# Substitutions in a nanobody designed against a RelE/ParE family toxin

Target sequence: MFSLELSSHAIRFLNKADKALAKRIMERIKRLTENPYPSEMVRIENRKEKVYRIRVGDYRVLYTVDLPIIYILDIDKRESIYHK

Starting nanobody sequence: DVQLVESGGGLVNPGGSLRLSCAASGRTVSDLITGWFRQAPGKEREFVVAIWTFGFTLDAVSLEGRFTISRDNAKNTVYLQINSLRPEDTAVYYCASVRPGHGINVQRPSGYDYWGQGTLVTVSS

Structure prediction before any mutation:
Amino acid sequence: MFSLELSSHAIRFLNKADKALAKRIMERIKRLTENPYPSEMVRIENRKEKVYRIRVGDYRVLYTVDLPIIYILDIDKRESIYHK
Amino acid sequence: DVQLVESGGGLVNPGGSLRLSCAASGRTVSDLITGWFRQAPGKEREFVVAIWTFGFTLDAVSLEGRFTISRDNAKNTVYLQINSLRPEDTAVYYCASVRPGHGINVQRPSGYDYWGQGTLVTVSS
């Protein structure tokens, strides 16, 4: 269906996360390949690009959509994302 | 620094099953993202399935779950189980790997640094 491109930031996060967390995050990211605009997603306002967010527990996944590619921009804890 | 050798290809009847092997050397398969691709005559190389270092798997939706990847760390080998084989599955099957460190798209051949030479699967028509 759609393909996933994970940024270096996302990859570094997944490398450091424990395996259970990494799997949970990737399962939610995989759902974006079927529907890039799930009902729980939020568009991040006040940005030039159309950036979207989904939540996985205490973590946030930021992504953009340029079909057929979904770009995973960042994965981080809630507080860290707010300071961006 | 990573070498990959596929094996297990051959001639099979429709509806059959086959297990391909990808023996790795140079690095431990648990530290690599490993993917399977296939190339039918006259077609582009096509993504089949991949397994991440932490065990998450992603398969091509068009293949309807008939292709399953697994890993045996003791043998440093990755497997592709192919079930319910069809004539359109006839292709050369390649395993590929990459050490995750920068951005990657596991569904594209360009996402991988190391490639095996391929093993031919022929499904009789």

The target is a type II toxin-antitoxin system RelE/ParE family toxin from a Candidatus Woesearchaeota archaeon. The site combines a helical surface with a strand near its N-terminus. In the nanobody's CDR2 loop, W52, F54, F56 and L58 lie against the target's K19, A22, K23, M26, E27 and K30. In CDR3, I104, N105 and Q107 hydrogen-bond to the target's strand at S3, L4 and L6, while the backbone of P100 bonds to the target's N15. Numbering is sequential along each chain and follows no antibody scheme.

All structures here, and all judgments that binding rises, falls or holds, are computed rather than measured. Each trial alters the template, meaning the best design so far, and is compared with it.

## Trial 1: F56Y

Predicted binding for the F56Y variant is stronger than for the template. In CDR2, F56 rested against the target's M26, E27 and K30. Tyrosine lies against K23, M26 and E27 and adds a hydrogen bond to E27, so the gain plausibly comes from keeping the ring while offering the carboxylate a hydroxyl.

Other contacts shift too. The binder's T53 gains a hydrogen bond to the target's N15, F54 trades K19 and K23 for N15, P100 meets I11, and N105 loses its bond to the L4 backbone. F56Y is carried forward.

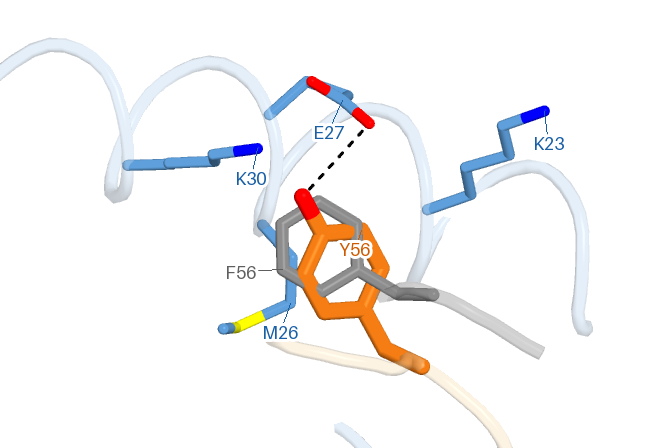
F56Y, with the old side chain in gray, the new one in orange and the target's K23, M26, E27 and K30 in blue. Each close-up shows one of several predicted models, with close polar atoms joined by dashes; only those that persist from model to model count as bonds in the text.

## Trial 2: T53R and G103P

The sequence containing T53R and G103P is predicted to bind much more loosely. In the template, T53 of CDR2 bonds to the target's N15, and G103 of CDR3 skims E5 through S8. The variant cannot be placed reliably on the target. Arginine adds bulk and charge, and proline restricts the backbone, but this trial cannot separate their effects.

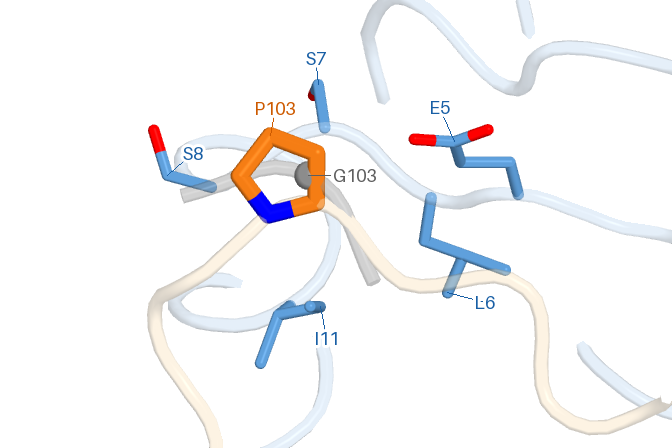
G103P beside the target's E5, L6, S7, S8 and I11.

## Trial 3: H102R

By the model's reckoning, the H102R variant binds about as well as the template. In CDR3, H102 only grazes the target's L6, S8 and I11, and arginine likewise grazes S8 and I11. A few contacts rearrange elsewhere, including the return of the bond from the binder's N105 to the L4 backbone. Such a peripheral position seems able to accommodate a long, charged side chain. The template keeps H102.

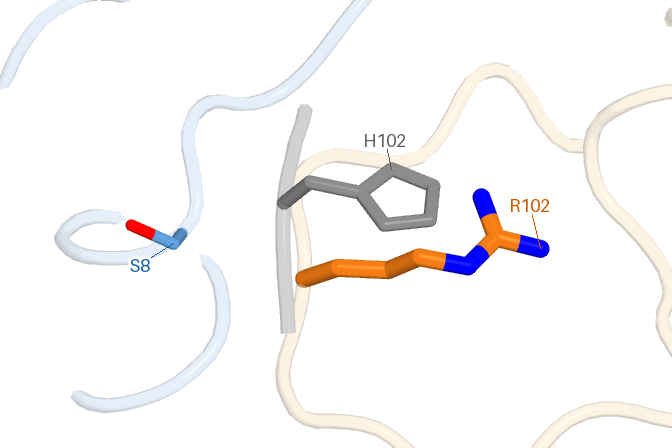
H102R beside the target's S8.

## Trial 4: N105H and V106L

The predicted change in binding for N105H with V106L is a large decrease. In the template's CDR3, N105 hydrogen-bonds to the target's S3 and lies along L4 and E5, while V106 brushes L4. No dependable binding arrangement emerges for the variant. Both replacements are larger and could crowd the strand, although either might be responsible.

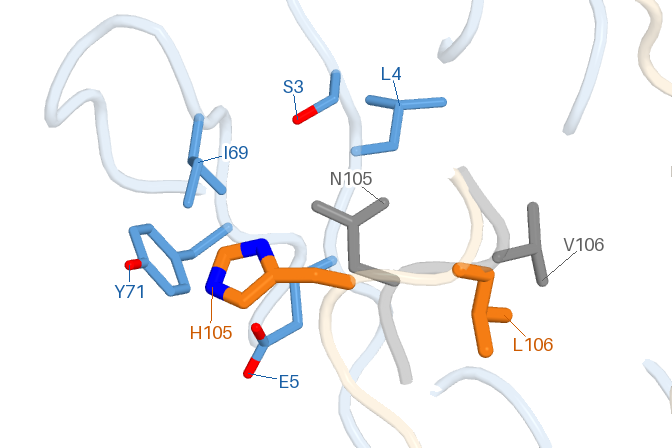
N105H and V106L near the target's S3, L4 and E5, with the variant laid onto the earlier design's pose.

## Trial 5: Y56P and G101F

With Y56P and G101F, the nanobody is expected to be a much weaker binder. Proline removes the aromatic ring and hydroxyl that engage the target's K23, M26 and E27. Phenylalanine puts a bulky group into CDR3, where G101 only skirted the target's S8. The model settles on no reliable complex, and the loss cannot be assigned to one substitution.

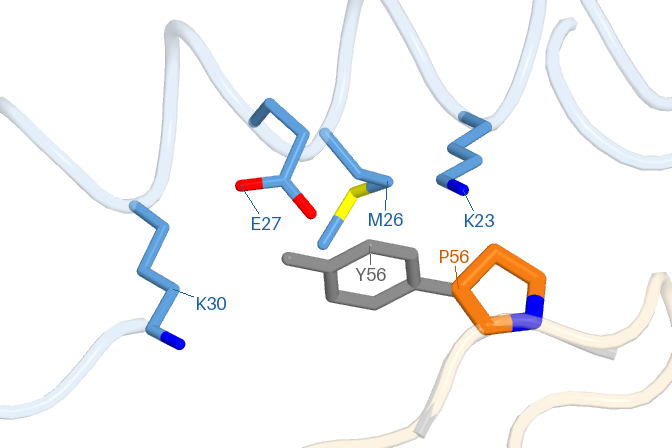
Y56P near the target's K23, M26, E27 and K30, with the variant laid onto the earlier design's pose.

## Trial 6: T53N

Predicted binding for the T53N variant is weaker than for the template. Threonine and asparagine both hydrogen-bond to the target's N15, so the contacts do not explain the drop. A small hydroxyl-bearing side chain may simply fit this part of CDR2 better than an amide. T53 stays.

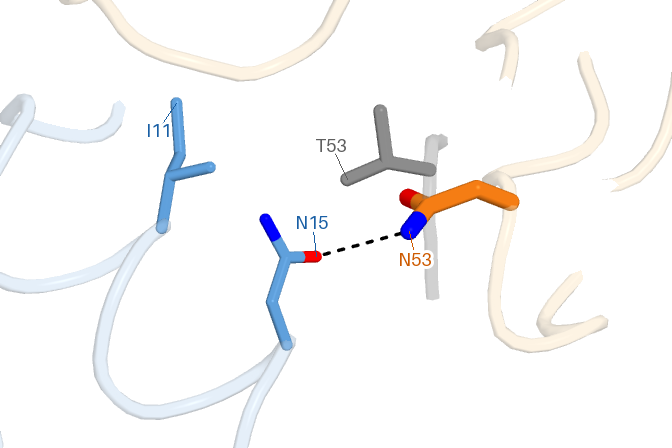
T53N beside the target's I11 and N15.

## Trial 7: N105Q

The sequence containing N105Q is predicted to bind far more loosely. Asparagine bonds to the target's S3 while lying against L4 and E5, but with glutamine the nanobody's placement becomes uncertain. The two share an amide and differ by one methylene, which suggests that reach matters as much as chemistry along this strand.

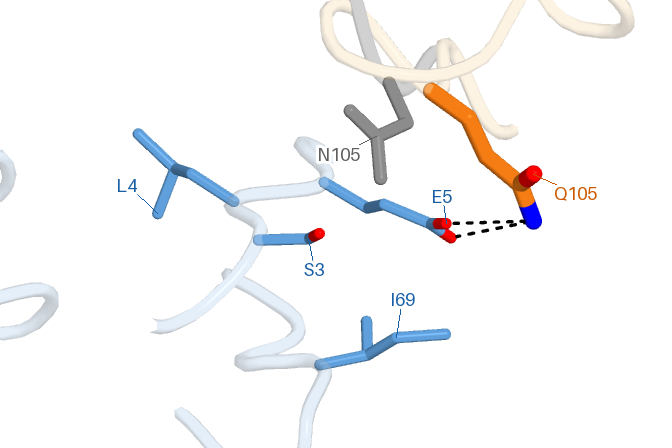
N105Q beside the target's S3, L4, E5 and I69.

## Trial 8: Y56K

By the model's reckoning, the Y56K variant is a much weaker binder than the template. Lysine might seem a natural partner for the target's E27, but the nanobody adopts a different pose. K56 leaves the K23, M26 and E27 patch, rests against the target's L62, L73 and D74, and forms a salt bridge with D74. A flexible, charged chain apparently cannot replace the ring at the original site, and a new salt bridge need not mean a better design.

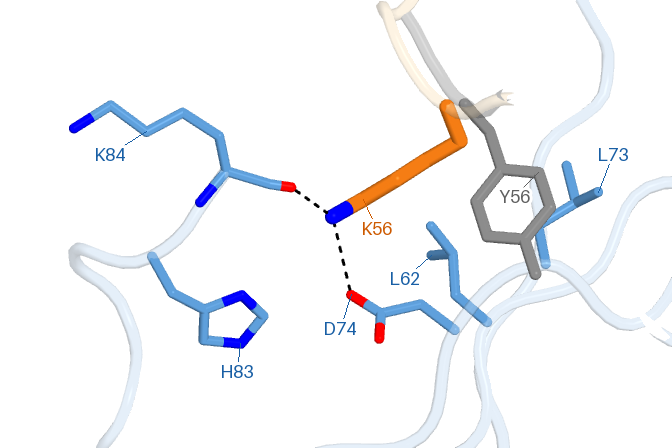
Y56K near the target's L62, L73 and D74, with the old binder laid onto the new pose.

## Trial 9: Y56H

The predicted change in binding for Y56H is a steep fall. Tyrosine's contacts with the target's K23, M26 and E27 give way to a complex that cannot be modelled with confidence. Histidine is aromatic and can hydrogen-bond, but its smaller, more polar ring probably covers M26 less well.

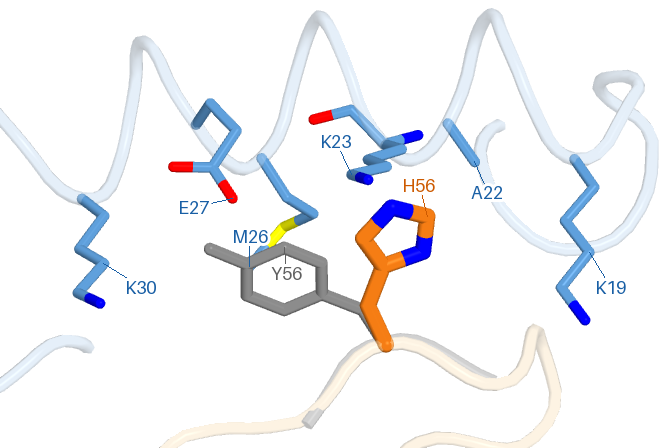
Y56H near the target's K23, M26, E27 and K30, with the variant laid onto the earlier design's pose.

## Trial 10: I33D

As a variant of the template, I33D is expected to be a far weaker binder. This CDR1 position makes only a glancing contact with the target's I11 before and after, but the binder's Y56 loses contact with K23, and P100 with I11. A charge beside a hydrophobic residue may be costly, or isoleucine may support the neighboring loops. A residue with little direct contact can still matter.

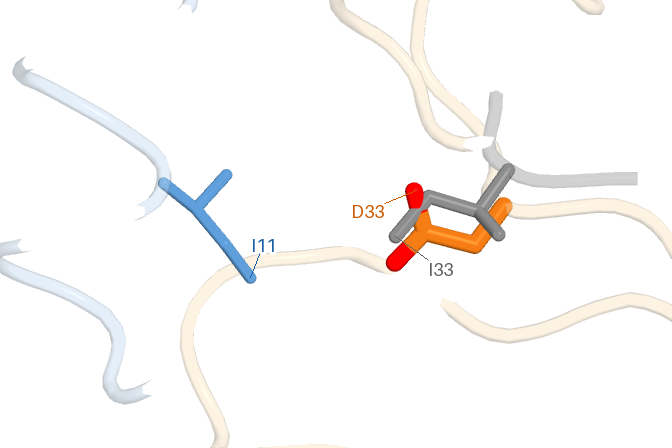
I33D beside the target's I11.

## Trial 11: G103T

Predicted binding for the G103T variant is far weaker than for the template. Glycine lightly touches the target's E5 through S8, whereas threonine presses against E5 and S7. The closer contact brings no benefit, perhaps because a side chain branched at its beta carbon is awkward so near the strand.

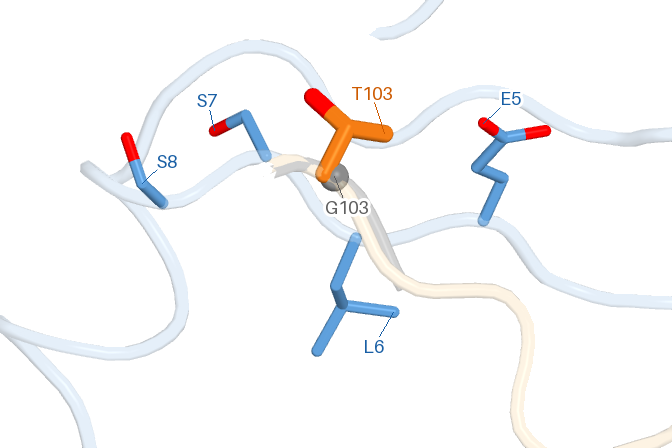
G103T beside the target's E5, L6, S7 and S8.

## Trial 12: G103L

The sequence containing G103L is predicted to bind much less tightly. Where glycine slipped past the target's E5 through S8, leucine yields no trustworthy placement. Taken with threonine, this suggests little room for bulk, and leucine also offers nothing to the polar side chains nearby.

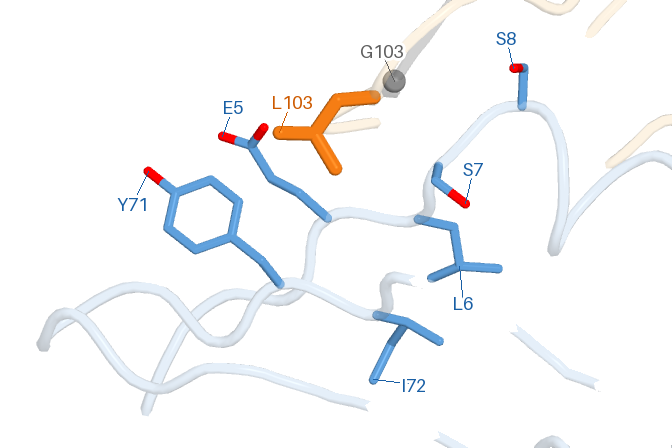
G103L near the target's E5, L6, S7, S8, Y71 and I72.

## Trial 13: H102V

By the model's reckoning, the H102V variant is a weaker binder than the template. Histidine's light contacts with the target's L6, S8 and I11 disappear, and valine makes no consistent contact of its own. Since arginine was tolerated, the position may prefer a longer, polar side chain to a short, branched, hydrophobic one.

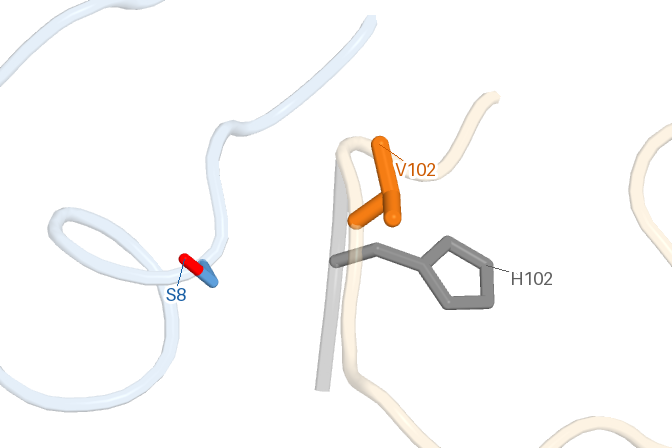
H102V beside the target's S8.

## Trial 14: Y56G

The predicted change in binding for Y56G is a large decrease. Glycine leaves no side chain to cover the target's K23 and M26 or bond to E27, and the model finds no convincing complex. Added loop flexibility may contribute, but the result fits the view that this ring anchors CDR2.

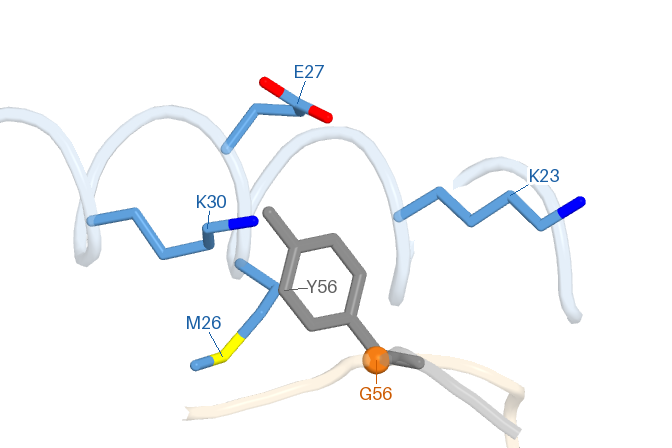
Y56G beside the target's K23, M26, E27 and K30.

## Trial 15: T53S

As a variant of the template, T53S is expected to be about equally effective. Serine keeps the hydrogen bond to the target's N15, suggesting that threonine's methyl group is dispensable. Elsewhere, the binder's framework residue V61 loses contact with the target's M1, and Q107 releases S3 and L4, at no clear net cost. The template keeps T53.

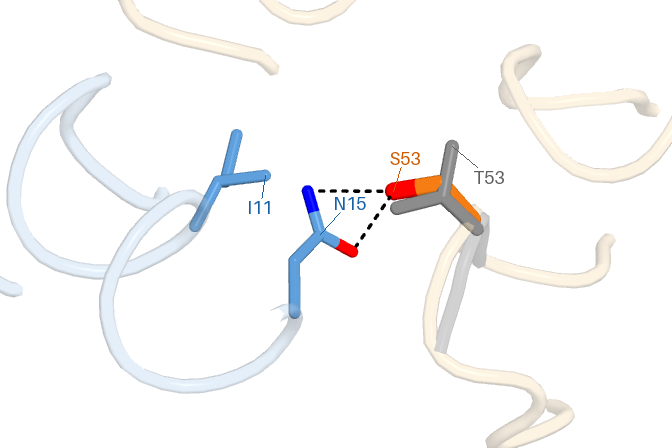
T53S beside the target's I11 and N15.

## Trial 16: G103S

Predicted binding for the G103S variant is stronger than for the template. Glycine only skimmed the target's E5 through S8, but serine sits against E5 and hydrogen-bonds to it. The binder's N105 also regains its bond to the L4 backbone. Serine seems small enough to fit while supplying a useful hydroxyl. Threonine has that hydroxyl too, so its extra methyl is the likely obstacle. G103S joins F56Y in the template.

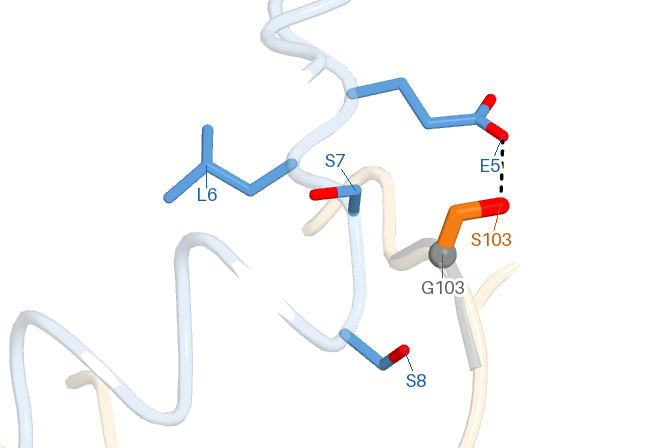
G103S beside the target's E5, L6, S7 and S8.

## Trial 17: Y56H

The sequence containing Y56H, now alongside S103, is predicted to bind far more loosely than the template. Once again, replacing the tyrosine that engages the target's K23, M26 and E27 leaves the nanobody without a reliable placement. The added bond in CDR3 apparently cannot compensate for the smaller ring in CDR2.

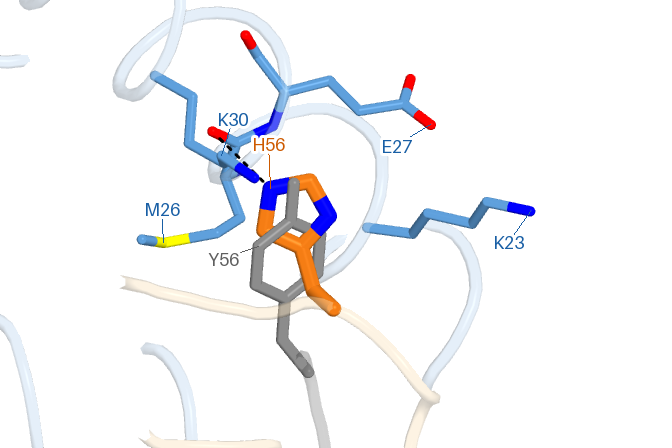
Y56H beside the target's K23, M26, E27 and K30.

## Trial 18: F54L

By the model's reckoning, the F54L variant is a much weaker binder than the template. In CDR2, F54 now nestles against the target's L14, N15 and M26, and its backbone hydrogen-bonds to N15. With leucine, no well-defined complex is predicted. Leucine is also hydrophobic, so the size and flat shape of the ring probably matter here.

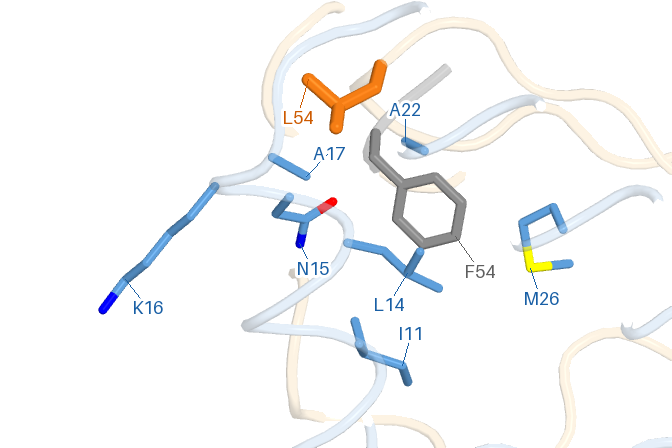
F54L near the target's I11, L14, N15, A22 and M26.

## Trial 19: W52Y and I104V

The predicted change in binding for W52Y with I104V is an increase. In the template's CDR2, W52 lies against the target's L6 and I11, whereas tyrosine contacts L6 and M26. In CDR3, V104 preserves isoleucine's contact with I11 and its backbone-to-backbone hydrogen bond with L6. The smaller pair may fit this hydrophobic patch more comfortably, but neither substitution is tested alone, so neither can take the credit. Both are carried forward.

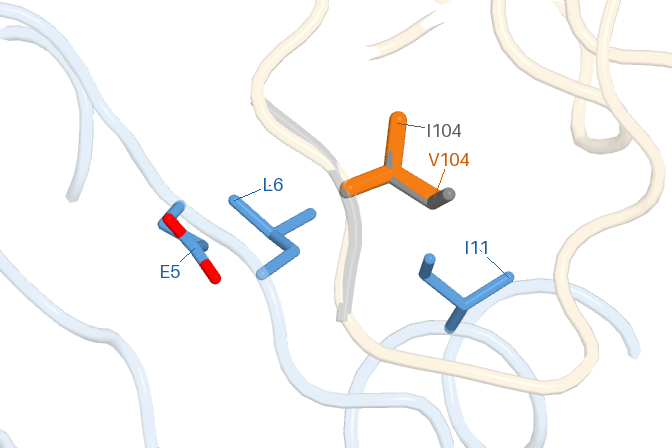
I104V beside the target's E5, L6 and I11.

## The resulting design

The best design overall carries W52Y, F56Y, G103S and I104V. Its interface is modelled with confidence, and it is predicted to bind far more strongly than the starting nanobody.

Final sequence: DVQLVESGGGLVNPGGSLRLSCAASGRTVSDLITGWFRQAPGKEREFVVAIYTFGYTLDAVSLEGRFTISRDNAKNTVYLQINSLRPEDTAVYYCASVRPGHSVNVQRPSGYDYWGQGTLVTVSS

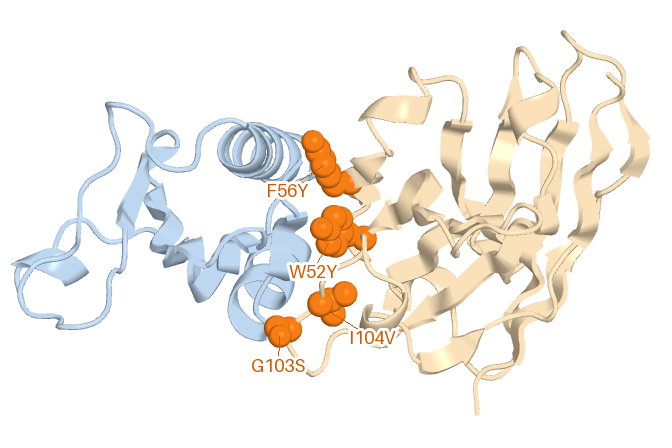
The whole final complex, with the target in pale blue, the binder in pale orange and side chains that differ from the start as orange spheres.

## What this target wants from a binder

On the helical surface, the predictions favor aromatic side chains at the binder's positions 52, 54 and 56, gathered around the target's M26. Position 54 prefers phenylalanine to leucine, and 56 does best with tyrosine, which also bonds to E27. Position 53 suits threonine or serine facing N15. The binder's L58, V61 and P100 add contacts with K30, M1 and I11, respectively, though their importance is untested.

Along the target's strand, the predictions favor compact side chains and well-placed hydrogen bonds: serine at 103 for E5, asparagine at 105 for S3, and Q107 against the L4 backbone. Position 104 pairs its backbone with L6 and sets a hydrophobic side chain against I11, with valine favored in the company of Y52. Position 102 accepts histidine or arginine.

The predictions argue against lysine, histidine or glycine at 56, anything bulkier than serine at 103, a longer amide at 105 and aspartate at 33, and less strongly against asparagine at 53 and valine at 102.